The target is a carrier domain-containing protein from Nocardia, and the binder is a 94-residue minibinder.

Target sequence: MTSQSLRTDELWKSVVEVISREFDVPADALEPETLLLHIEGADSIKQLRAVTQLEHMFGVTLMTAAVPPAQSLSDLVTQIGGLREANGGQ

Starting binder sequence: SMPEKIKLAAKMLSMSDDKAQEFLKENFDALVSTVLDFTEVELGEIPEEKKEQIKAVLGMMFAADPKKLTLDIMRYFRRFFKDNGLEGLIDDNN

Here is the predicted structure of the unmutated complex.
């Protein structure tokens, strides 16, 4: 197990916790390929709140003037990881 | 003020969907500010630049599908009221 794999697993767990709590779905129902727009009960406010929580948690900016595209959970984790490196986050 | 925003949300929740949609159209800035203030209560301070981005996104969503955004906001207000013990305020005005 590499240190990059461990950091990705920790990021995954944190993202899943936020999505599970905000969308009110069991964490074990969320898979890397799960699309945010396909989660049961998905709506605009849940998505915005989830993004806001992740931004606070990781110190990144996920939403700009452009509307973020629908993404899988693995893509979201990768985006956060990349943004943390770009912002000097460790 | 937070008491005024709670009253505004409760008023929206007491309306039929069609009336709530017109209410959102006529009071868009106030209701979106209410969504943001409620979100700050639950999740912590939102930077002002991010608030402006969220308002712009919500404006585009309203323009694209006014009915959907109205229902999404009502669902959020209803959940906020339930989570904070405010459900008793919903039926007072209508």
């Amino acid at each position: 197990m590499t240190s990059q794999s461990l950091r990705t697993d920790e990021l995954w767990k944190s993202v899943v916790e936020v999505i599970s709590r905000e969308f009110d779905v069991p964490a074990d129902a969320l898979e890397p390929e799960t699309l945010l727009l396909h989660i049961e009960g998905a709506d605009s406010i849940k998505q915005l709140r989830a993004v806001t929580q992740l931004e606070h948690m990781f110190g990144v900016t996920l939403m700009t003037a452009a509307v973020p595209p629908a993404q899988s959970l693995s893509d979201l984790v990768t985006q956060i990881g990349g943004l943390r490196e770009a912002n000097g986050g460790q | 003020s937070m008491p005024e925003k709670i009253k505004l949300a409760a008023k929206m929740l007491s309306m039929s969907d069609d009336k709530a949609q017109e209410f959102l159209k006529e009071n868009f800035d106030a209701l979106v500010s209410t969504v943001l203030d409620f979100t700050e209560v639950e999740l912590g301070e939102i930077p002002e630049e991010k608030k402006e981005q969220i308002k712009a996104v919500l404006g585009m969503m309203f323009a694209a599908d006014p009915k959907k955004l109205t229902l999404d906001i009502m669902r959020y207000f209803r959940r906020f009221f339930k989570d904070n013990g405010l459900e008793g305020l919903i039926d007072d005005n209508n």

Every structure and every outcome on this page was computed; nothing here was measured in a laboratory, so a change in binding means a predicted change.

## Tyr76→Asn

The first design replaced Tyr76, on the binder's fourth helix. The tyrosine packed on the target's Ile45 and Arg49 and hydrogen-bonded to Arg49. Computed binding stayed level with the starting design, which remained the current lead. Asn76 still packed on Ile45 but lost both contacts with Arg49. The binder's Arg79 also moved away from the target's Lys46, and relief from that like-charge pairing may have offset the loss.

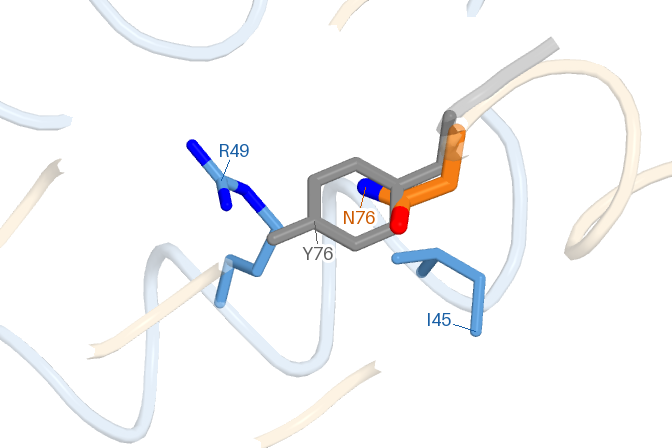
Tyr76→Asn beside the target's Ile45 and Arg49, with the old side chain in gray, the new one in orange and target residues in blue. In every panel, a dashed line is a polar contact in that particular model; the text follows the consensus of the predictions, so the two can differ.

## Leu69→Asn

Leu69, also on helix 4, had no steady contact with the target. This substitution exchanged its greasy side chain for a polar one. No real change in binding was computed, and the lead stayed as it was. Asn69 gained a hydrogen bond to the target's Ser44, which leucine's side chain could not make. At the same time the binder's Met61 stopped packing on that serine, so the gain was probably offset.

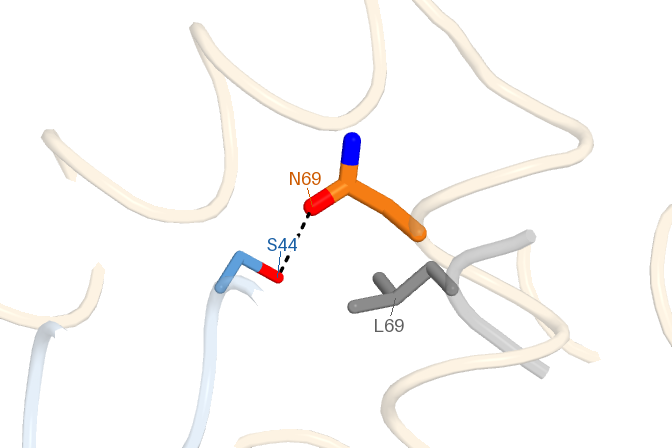
Leu69→Asn and the target's Ser44.

## Lys50→Glu

Lys50 sits on helix 3, where it formed a salt bridge with the target's Glu55. The substitution reversed its charge. Computed binding was about the same, and the lead was kept. Glu50 now sat near Glu55 with the same charge, while the binder's Ile46 gained packing on the target's Thr52. Losing an attraction and gaining a repulsion should have cost something, and the contacts do not fully explain why so little changed.

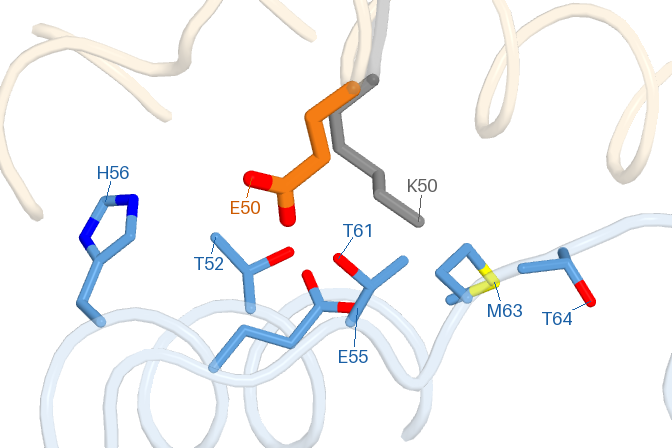
Lys50→Glu among the target's Thr52, Glu55, His56, Thr61, Met63 and Thr64.

## Leu43→His/Tyr76→Glu

Two substitutions were made together in this design. Leu43, on helix 2, packed on the target's Arg49 and Gln53; Tyr76 packed on Ile45 and Arg49 and hydrogen-bonded to Arg49. The pair was computed to be unfavorable, and the lead did not change. The model gave no reliable placement for either new side chain, so there are no new contacts to read. Both replacements gave up nonpolar surface, which may have mattered, but the two effects cannot be separated.

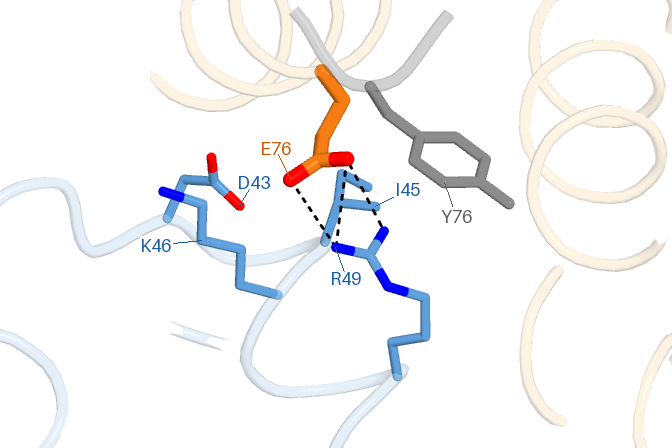
Tyr76→Glu near the target's Asp43, Ile45, Lys46 and Arg49.

## Asp72→Arg

Asp72, on helix 4, packed on the target's Asp43 despite their matching charges, and its side chain hydrogen-bonded to both the backbone and the side chain of Ser44. Arginine took its place. Computed binding went down sharply, and the lead was retained. The predicted placement of the variant was too uncertain to assign contacts to Arg72. The likeliest cost was the loss of aspartate's hydrogen bonds to Ser44, apparently not made good by arginine's opposite charge near Asp43.

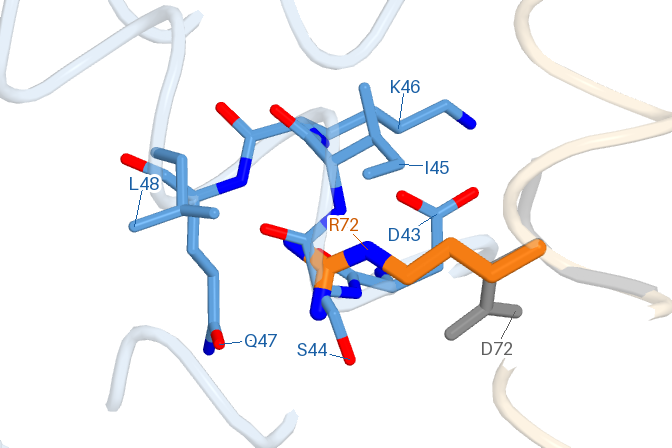
Asp72→Arg laid onto the earlier design's pose, with the target's Asp43, Ser44, Ile45, Lys46, Gln47 and Leu48.

## Gln53→Tyr

On helix 3, the binder's Gln53 made only slight contact with the target's Met63. The substitution put a large aromatic side chain there. Computed binding held steady, so the lead carried on unchanged. Tyr53 packed on the target's Ala65. Alanine is small and offers little surface, which may be why the added bulk brought no predicted benefit.

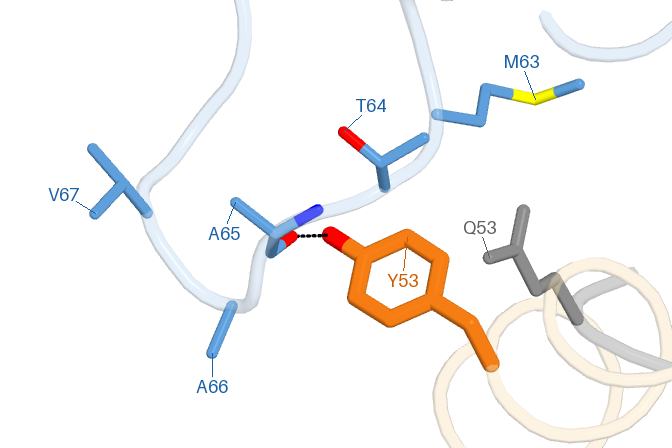
Gln53→Tyr and the target's Met63, Thr64, Ala65, Ala66 and Val67.

## Lys50→Val/Tyr76→Phe

This design changed two helices at once. On helix 3, Lys50 held its salt bridge with the target's Glu55; on helix 4, Tyr76 packed on Ile45 and Arg49 and hydrogen-bonded to Arg49. Together the substitutions were computed to be unfavorable, and the lead stood. Neither new side chain could be placed with confidence. Valine cannot form a salt bridge and phenylalanine has no hydroxyl, so each may have cost something, but the design does not show which mattered more.

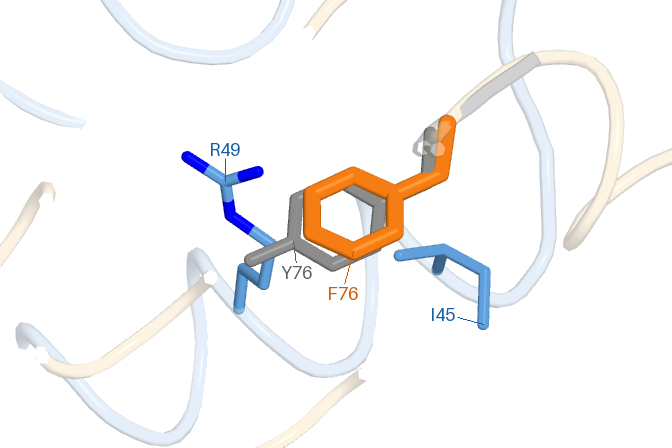
Tyr76→Phe and the target's Ile45 and Arg49.

## Ile54→Tyr

Ile54, on helix 3, only grazed the target's Leu48 and Thr52. Tyrosine replaced it, with no other change. Computed binding went up by a large margin, and this design became the current lead, carrying Tyr54 forward. The new side chain packed on Leu48, Thr52, Glu55 and Met63 and hydrogen-bonded to Glu55. Elsewhere, Val35 packed on Ile45, Ile46 packed on Thr52, and Lys50 hydrogen-bonded to the backbone of Val60. Tyrosine's larger aromatic ring and its hydroxyl probably let it use a surface that isoleucine hardly reached.

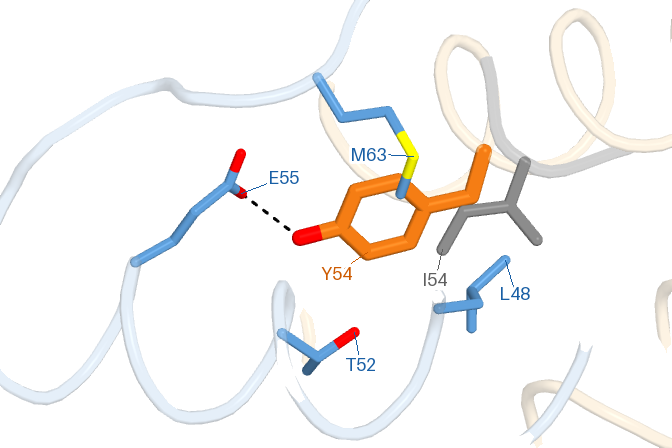
Ile54→Tyr and the target's Leu48, Thr52, Glu55 and Met63.

## Met60→Glu/Tyr76→Phe

In the new lead, Met60 on helix 3 packed on the target's Ala65, and Tyr76 packed on Ile45 and Arg49 with a hydrogen bond to Arg49. Both were substituted. The computed result was neutral, and the lead was unchanged. Glu60 still packed on Ala65, and Phe76 kept the packing but not the hydrogen bond. Thr39 gained a hydrogen bond to Arg49 and Lys50 one to Thr61, while the binder's Gln53 lost one to the backbone of Ala65. New polar contacts may have balanced those that were lost.

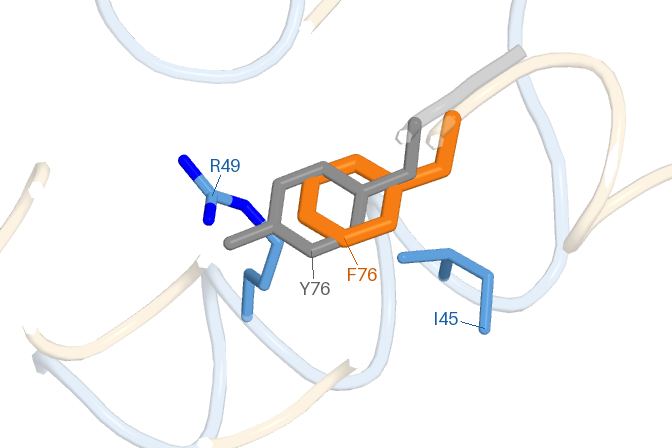
Tyr76→Phe, as part of this pair, with the target's Ile45 and Arg49.

## Thr39→Ile/Lys50→Arg

Thr39, on helix 2, had only a light touch on the target's Arg49. Lys50 formed its salt bridge with Glu55 and hydrogen-bonded to the backbone of Val60. This pair was computed to be favorable, and both substitutions joined the current lead. Ile39 packed on Leu48 and Arg49. Arg50 kept the salt bridge and hydrogen-bonded to the backbone of Met63 instead, while Tyr76 lost its hydrogen bond to Arg49. The gain may reflect more nonpolar contact at 39 with the positive charge preserved at 50, though the two shares are unknown.

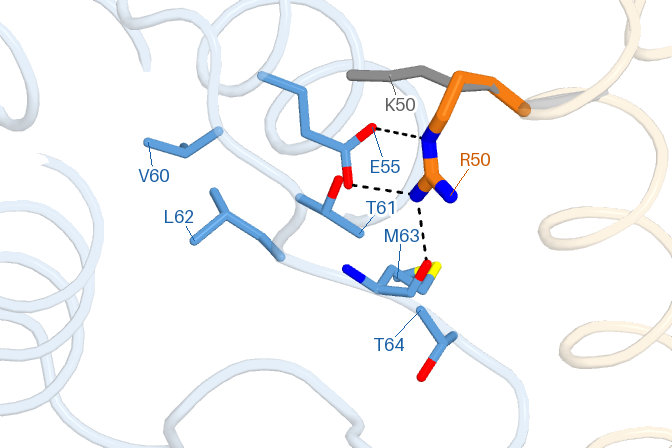
Lys50→Arg and the target's Glu55, Val60, Thr61, Leu62, Met63 and Thr64.

## Leu43→Arg/Asp72→Asn

Leu43 packed on the target's Arg49 and Gln53. Asp72 lay close to Asp43, packed on it and on Ser44, and hydrogen-bonded to Ser44's backbone and side chain. After both were replaced, computed binding was essentially unchanged, and the lead remained. Arg43 formed a salt bridge with Glu22 and packed on Gln53, but sat near the like-charged Arg21 and Arg49. Asn72 kept its packing on Asp43 and one hydrogen bond to Ser44. The mixture of attraction and repulsion around Arg43 may partly explain the even result.

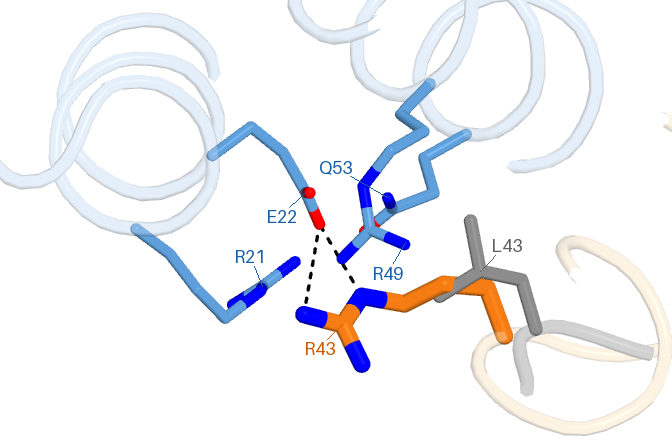
Leu43→Arg and the target's Arg21, Glu22, Arg49 and Gln53.

## Val57→Leu/Asp72→Ser

Val57, on helix 3, packed on the target's Met63 and Thr64, while Asp72 held its packing and hydrogen bonds at Asp43 and Ser44. This design lengthened the first side chain and shortened the second. It was computed to be strongly unfavorable, leaving the lead in place. Leu57 touched only Met63, and Ser72 packed on Asp43 without any contact to Ser44. Tyr54 also lost its packing on Glu55. The missing hydrogen bonds at Ser44 are a plausible cause, but the pair was not separated.

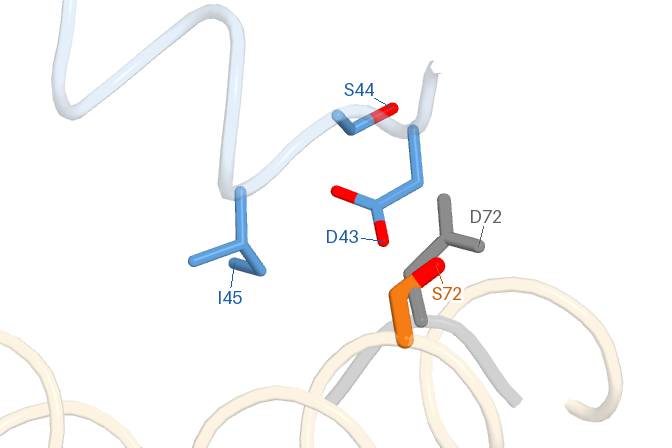
Asp72→Ser and the target's Asp43, Ser44 and Ile45.

## Arg50→Tyr/Tyr76→Phe

Arg50 formed a salt bridge with the target's Glu55 and hydrogen-bonded to the backbone of Met63; Tyr76 packed on Ile45. Both were replaced. A steep drop in computed binding followed, and the lead was not replaced. Tyr50 packed on and hydrogen-bonded to Thr61, and Phe76 packed on Ile45 and Arg49. Tyr54 lost its packing on Glu55, and Ile46 lost Thr52. The absent positive charge opposite Glu55 is the likelier problem, though this pair alone cannot prove it.

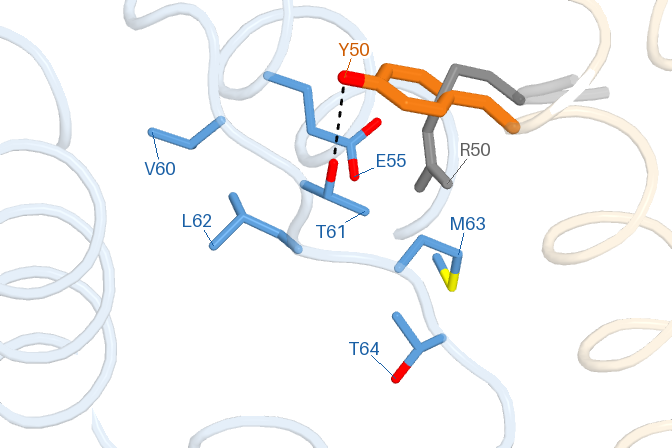
Arg50→Tyr and the target's Glu55, Val60, Thr61, Leu62, Met63 and Thr64.

## Leu43→Phe/Tyr76→Trp

Here two nonpolar contacts were enlarged: Leu43, which packed on the target's Arg49 and Gln53, and Tyr76, which packed on Ile45. Computed binding barely moved, and the lead was kept. Phe43 touched the same two residues as leucine had, and Trp76 added packing on Arg49. The binder's Glu42 now sat near the like-charged Glu22. The added aromatic bulk seems to have found little new surface to use.

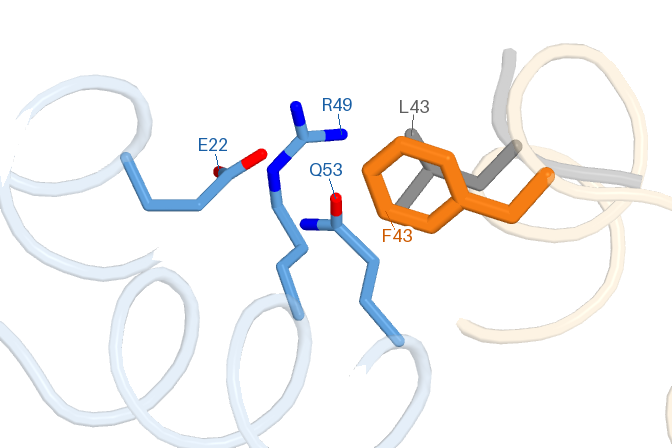
Leu43→Phe and the target's Glu22, Arg49 and Gln53.

## Leu36→Phe/Ala56→Glu

Leu36, on helix 2, made faint contact with the target's Leu48, and Ala56, on helix 3, did the same with Ala65. Both were replaced by larger side chains. Computed binding went up, and the design became the current lead with both substitutions carried forward. Phe36 now packed on Leu48 and Glu56 on Ala65. Arg50 also packed on Thr61, and Tyr76 regained its hydrogen bond to Arg49, while the binder's Gln53 lost packing on Thr64. Larger side chains probably filled out two weak contacts, but their contributions were not isolated.

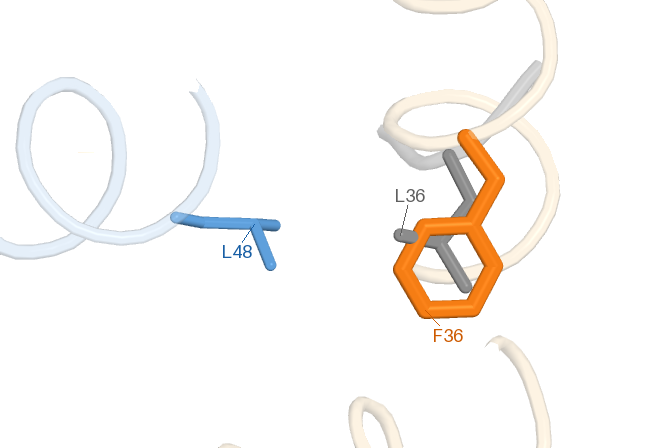
Leu36→Phe and the target's Leu48.

## Leu43→Phe/Asp72→Tyr

Leu43 again packed on the target's Arg49 and Gln53, and Asp72 held Asp43 and Ser44 as before. With both replaced, the design was computed to be far less favorable, and the lead stayed. The predicted pose shifted. Phe43 packed on Arg49, Thr52 and Gln53, but Tyr72 kept only its packing on Asp43, and Arg50 lost its hydrogen bond to Met63's backbone. The loss of aspartate's hydrogen bonds to Ser44 may have contributed, although the shift makes any single cause uncertain.

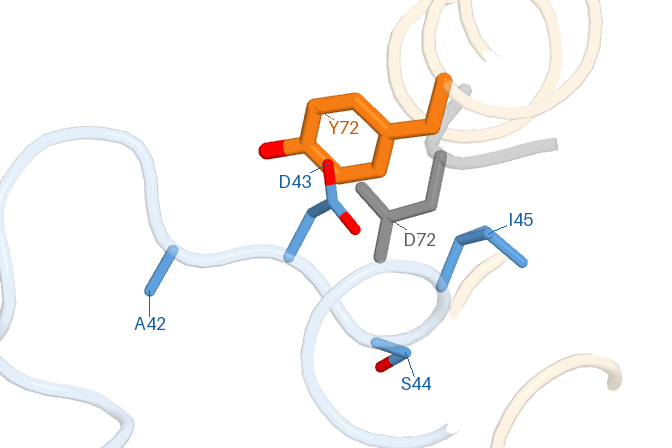
Asp72→Tyr and the target's Ala42, Asp43, Ser44 and Ile45.

## Arg50→Tyr

This design made the change at 50 alone. In the lead, Arg50 paired with Glu55, packed on Thr61 and hydrogen-bonded to the backbone of Met63. Computed binding fell heavily, and the lead was unchanged. Tyr50 packed on Glu55 and Thr61 and hydrogen-bonded to Thr61. Even so, Tyr54 and Glu56 lost their packing on Glu55 and Ala65. Tyrosine covered similar ground without a positive charge, so the lost salt bridge was probably important.

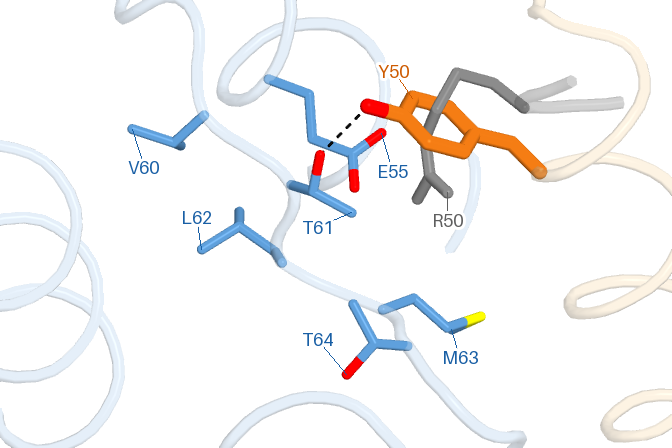
Arg50→Tyr, made alone, with the target's Glu55, Val60, Thr61, Leu62, Met63 and Thr64.

## Arg50→Glu

The same arginine, with the same contacts to Glu55, Thr61 and Met63, was next replaced by a negatively charged residue. The substitution was computed to be highly unfavorable, and the lead held. Glu50 packed on Thr61 and Met63 but lay close to the like-charged Glu55. Tyr54 lost both its packing on Glu55 and its hydrogen bond to it. Repulsion between the two glutamates is a reasonable explanation, although the same charge reversal had cost nothing in the starting design.

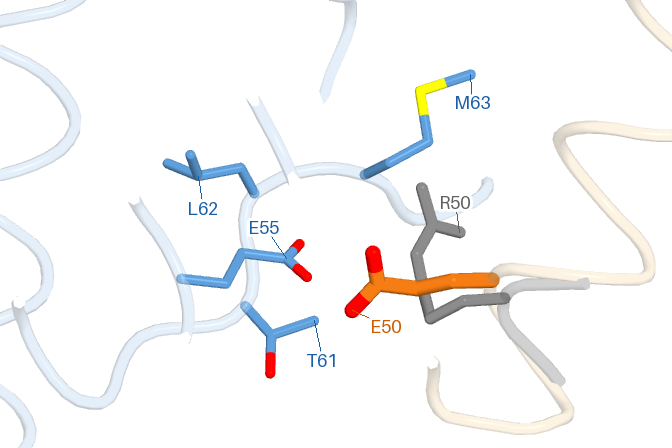
Arg50→Glu, with the old binder laid onto the new pose, and the target's Glu55, Thr61, Leu62 and Met63.

## Ile39→Ala/Met60→Asn

Ile39 packed on the target's Leu48 and Arg49, and Met60 packed on Ala65. Both were replaced by smaller or more polar residues. Computed binding went down, and the lead was kept. Ala39 had only a trace of contact with Arg49, and Asn60 only a trace with Ala65. Phe36 also lost its packing on Leu48. Reduced nonpolar contact is the likely reason, shared between the two positions in unknown proportion.

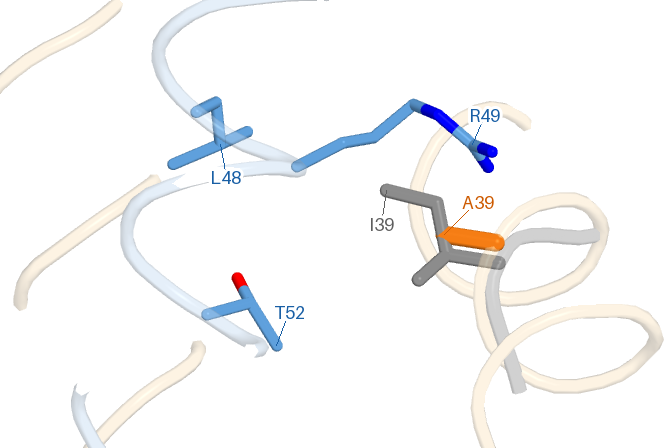
Ile39→Ala and the target's Leu48, Arg49 and Thr52.

## The final design

The best design overall was the one that introduced Leu36→Phe/Ala56→Glu on top of Ile54→Tyr and Thr39→Ile/Lys50→Arg. Its computed binding was far better than that of the starting design.

Final binder sequence: SMPEKIKLAAKMLSMSDDKAQEFLKENFDALVSTVFDFIEVELGEIPEERKEQYKEVLGMMFAADPKKLTLDIMRYFRRFFKDNGLEGLIDDNN

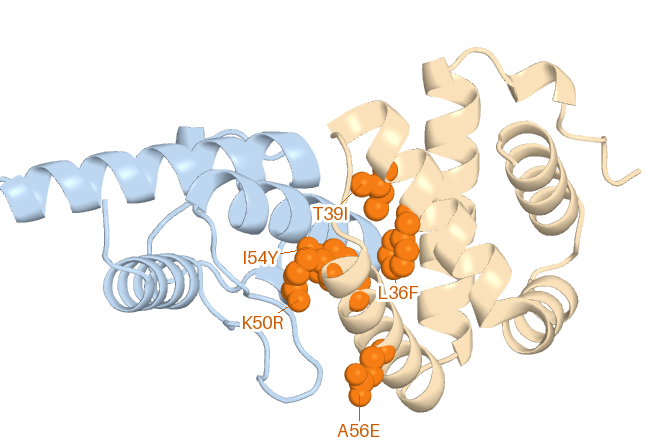
The whole final complex, with the target in pale blue, the binder in pale orange and the side chains that differ from the start shown as orange spheres.

## What this target wants from a binder

The predictions favor a large aromatic residue at binder position 54, where tyrosine packed on Leu48, Glu55 and Met63 and hydrogen-bonded to Glu55. This is the clearest gain, because the substitution was made alone.

Position 50 favors a positive charge facing the target's Glu55. In the improved design, tyrosine and glutamate there were each strongly unfavorable on their own. The starting design tolerated glutamate, so the need appears to depend on the surrounding interface.

Position 72 favors aspartate, which hydrogen-bonds to Ser44. Arginine alone was very unfavorable, and designs containing serine or tyrosine also fell far. Asparagine was tolerated alongside Leu43→Arg, so a full negative charge may not be essential.

Nonpolar bulk at 39 and 36 appears useful against Leu48, as does a side chain longer than alanine at 56 beside Ala65, though all of these were tested only in pairs. Positions 43 and 76 were more forgiving: swaps between nonpolar or aromatic residues often changed little, and asparagine at 76 was neutral. Glu42 with Arg49 and Arg75 with Asp43 form predicted salt bridges that were never varied, so their importance remains untested.

What to avoid, on these predictions, is removing the positive charge at 50 once the improved interface is in place, giving up the hydrogen bonds to Ser44 at 72, or trimming the nonpolar contacts around Leu48.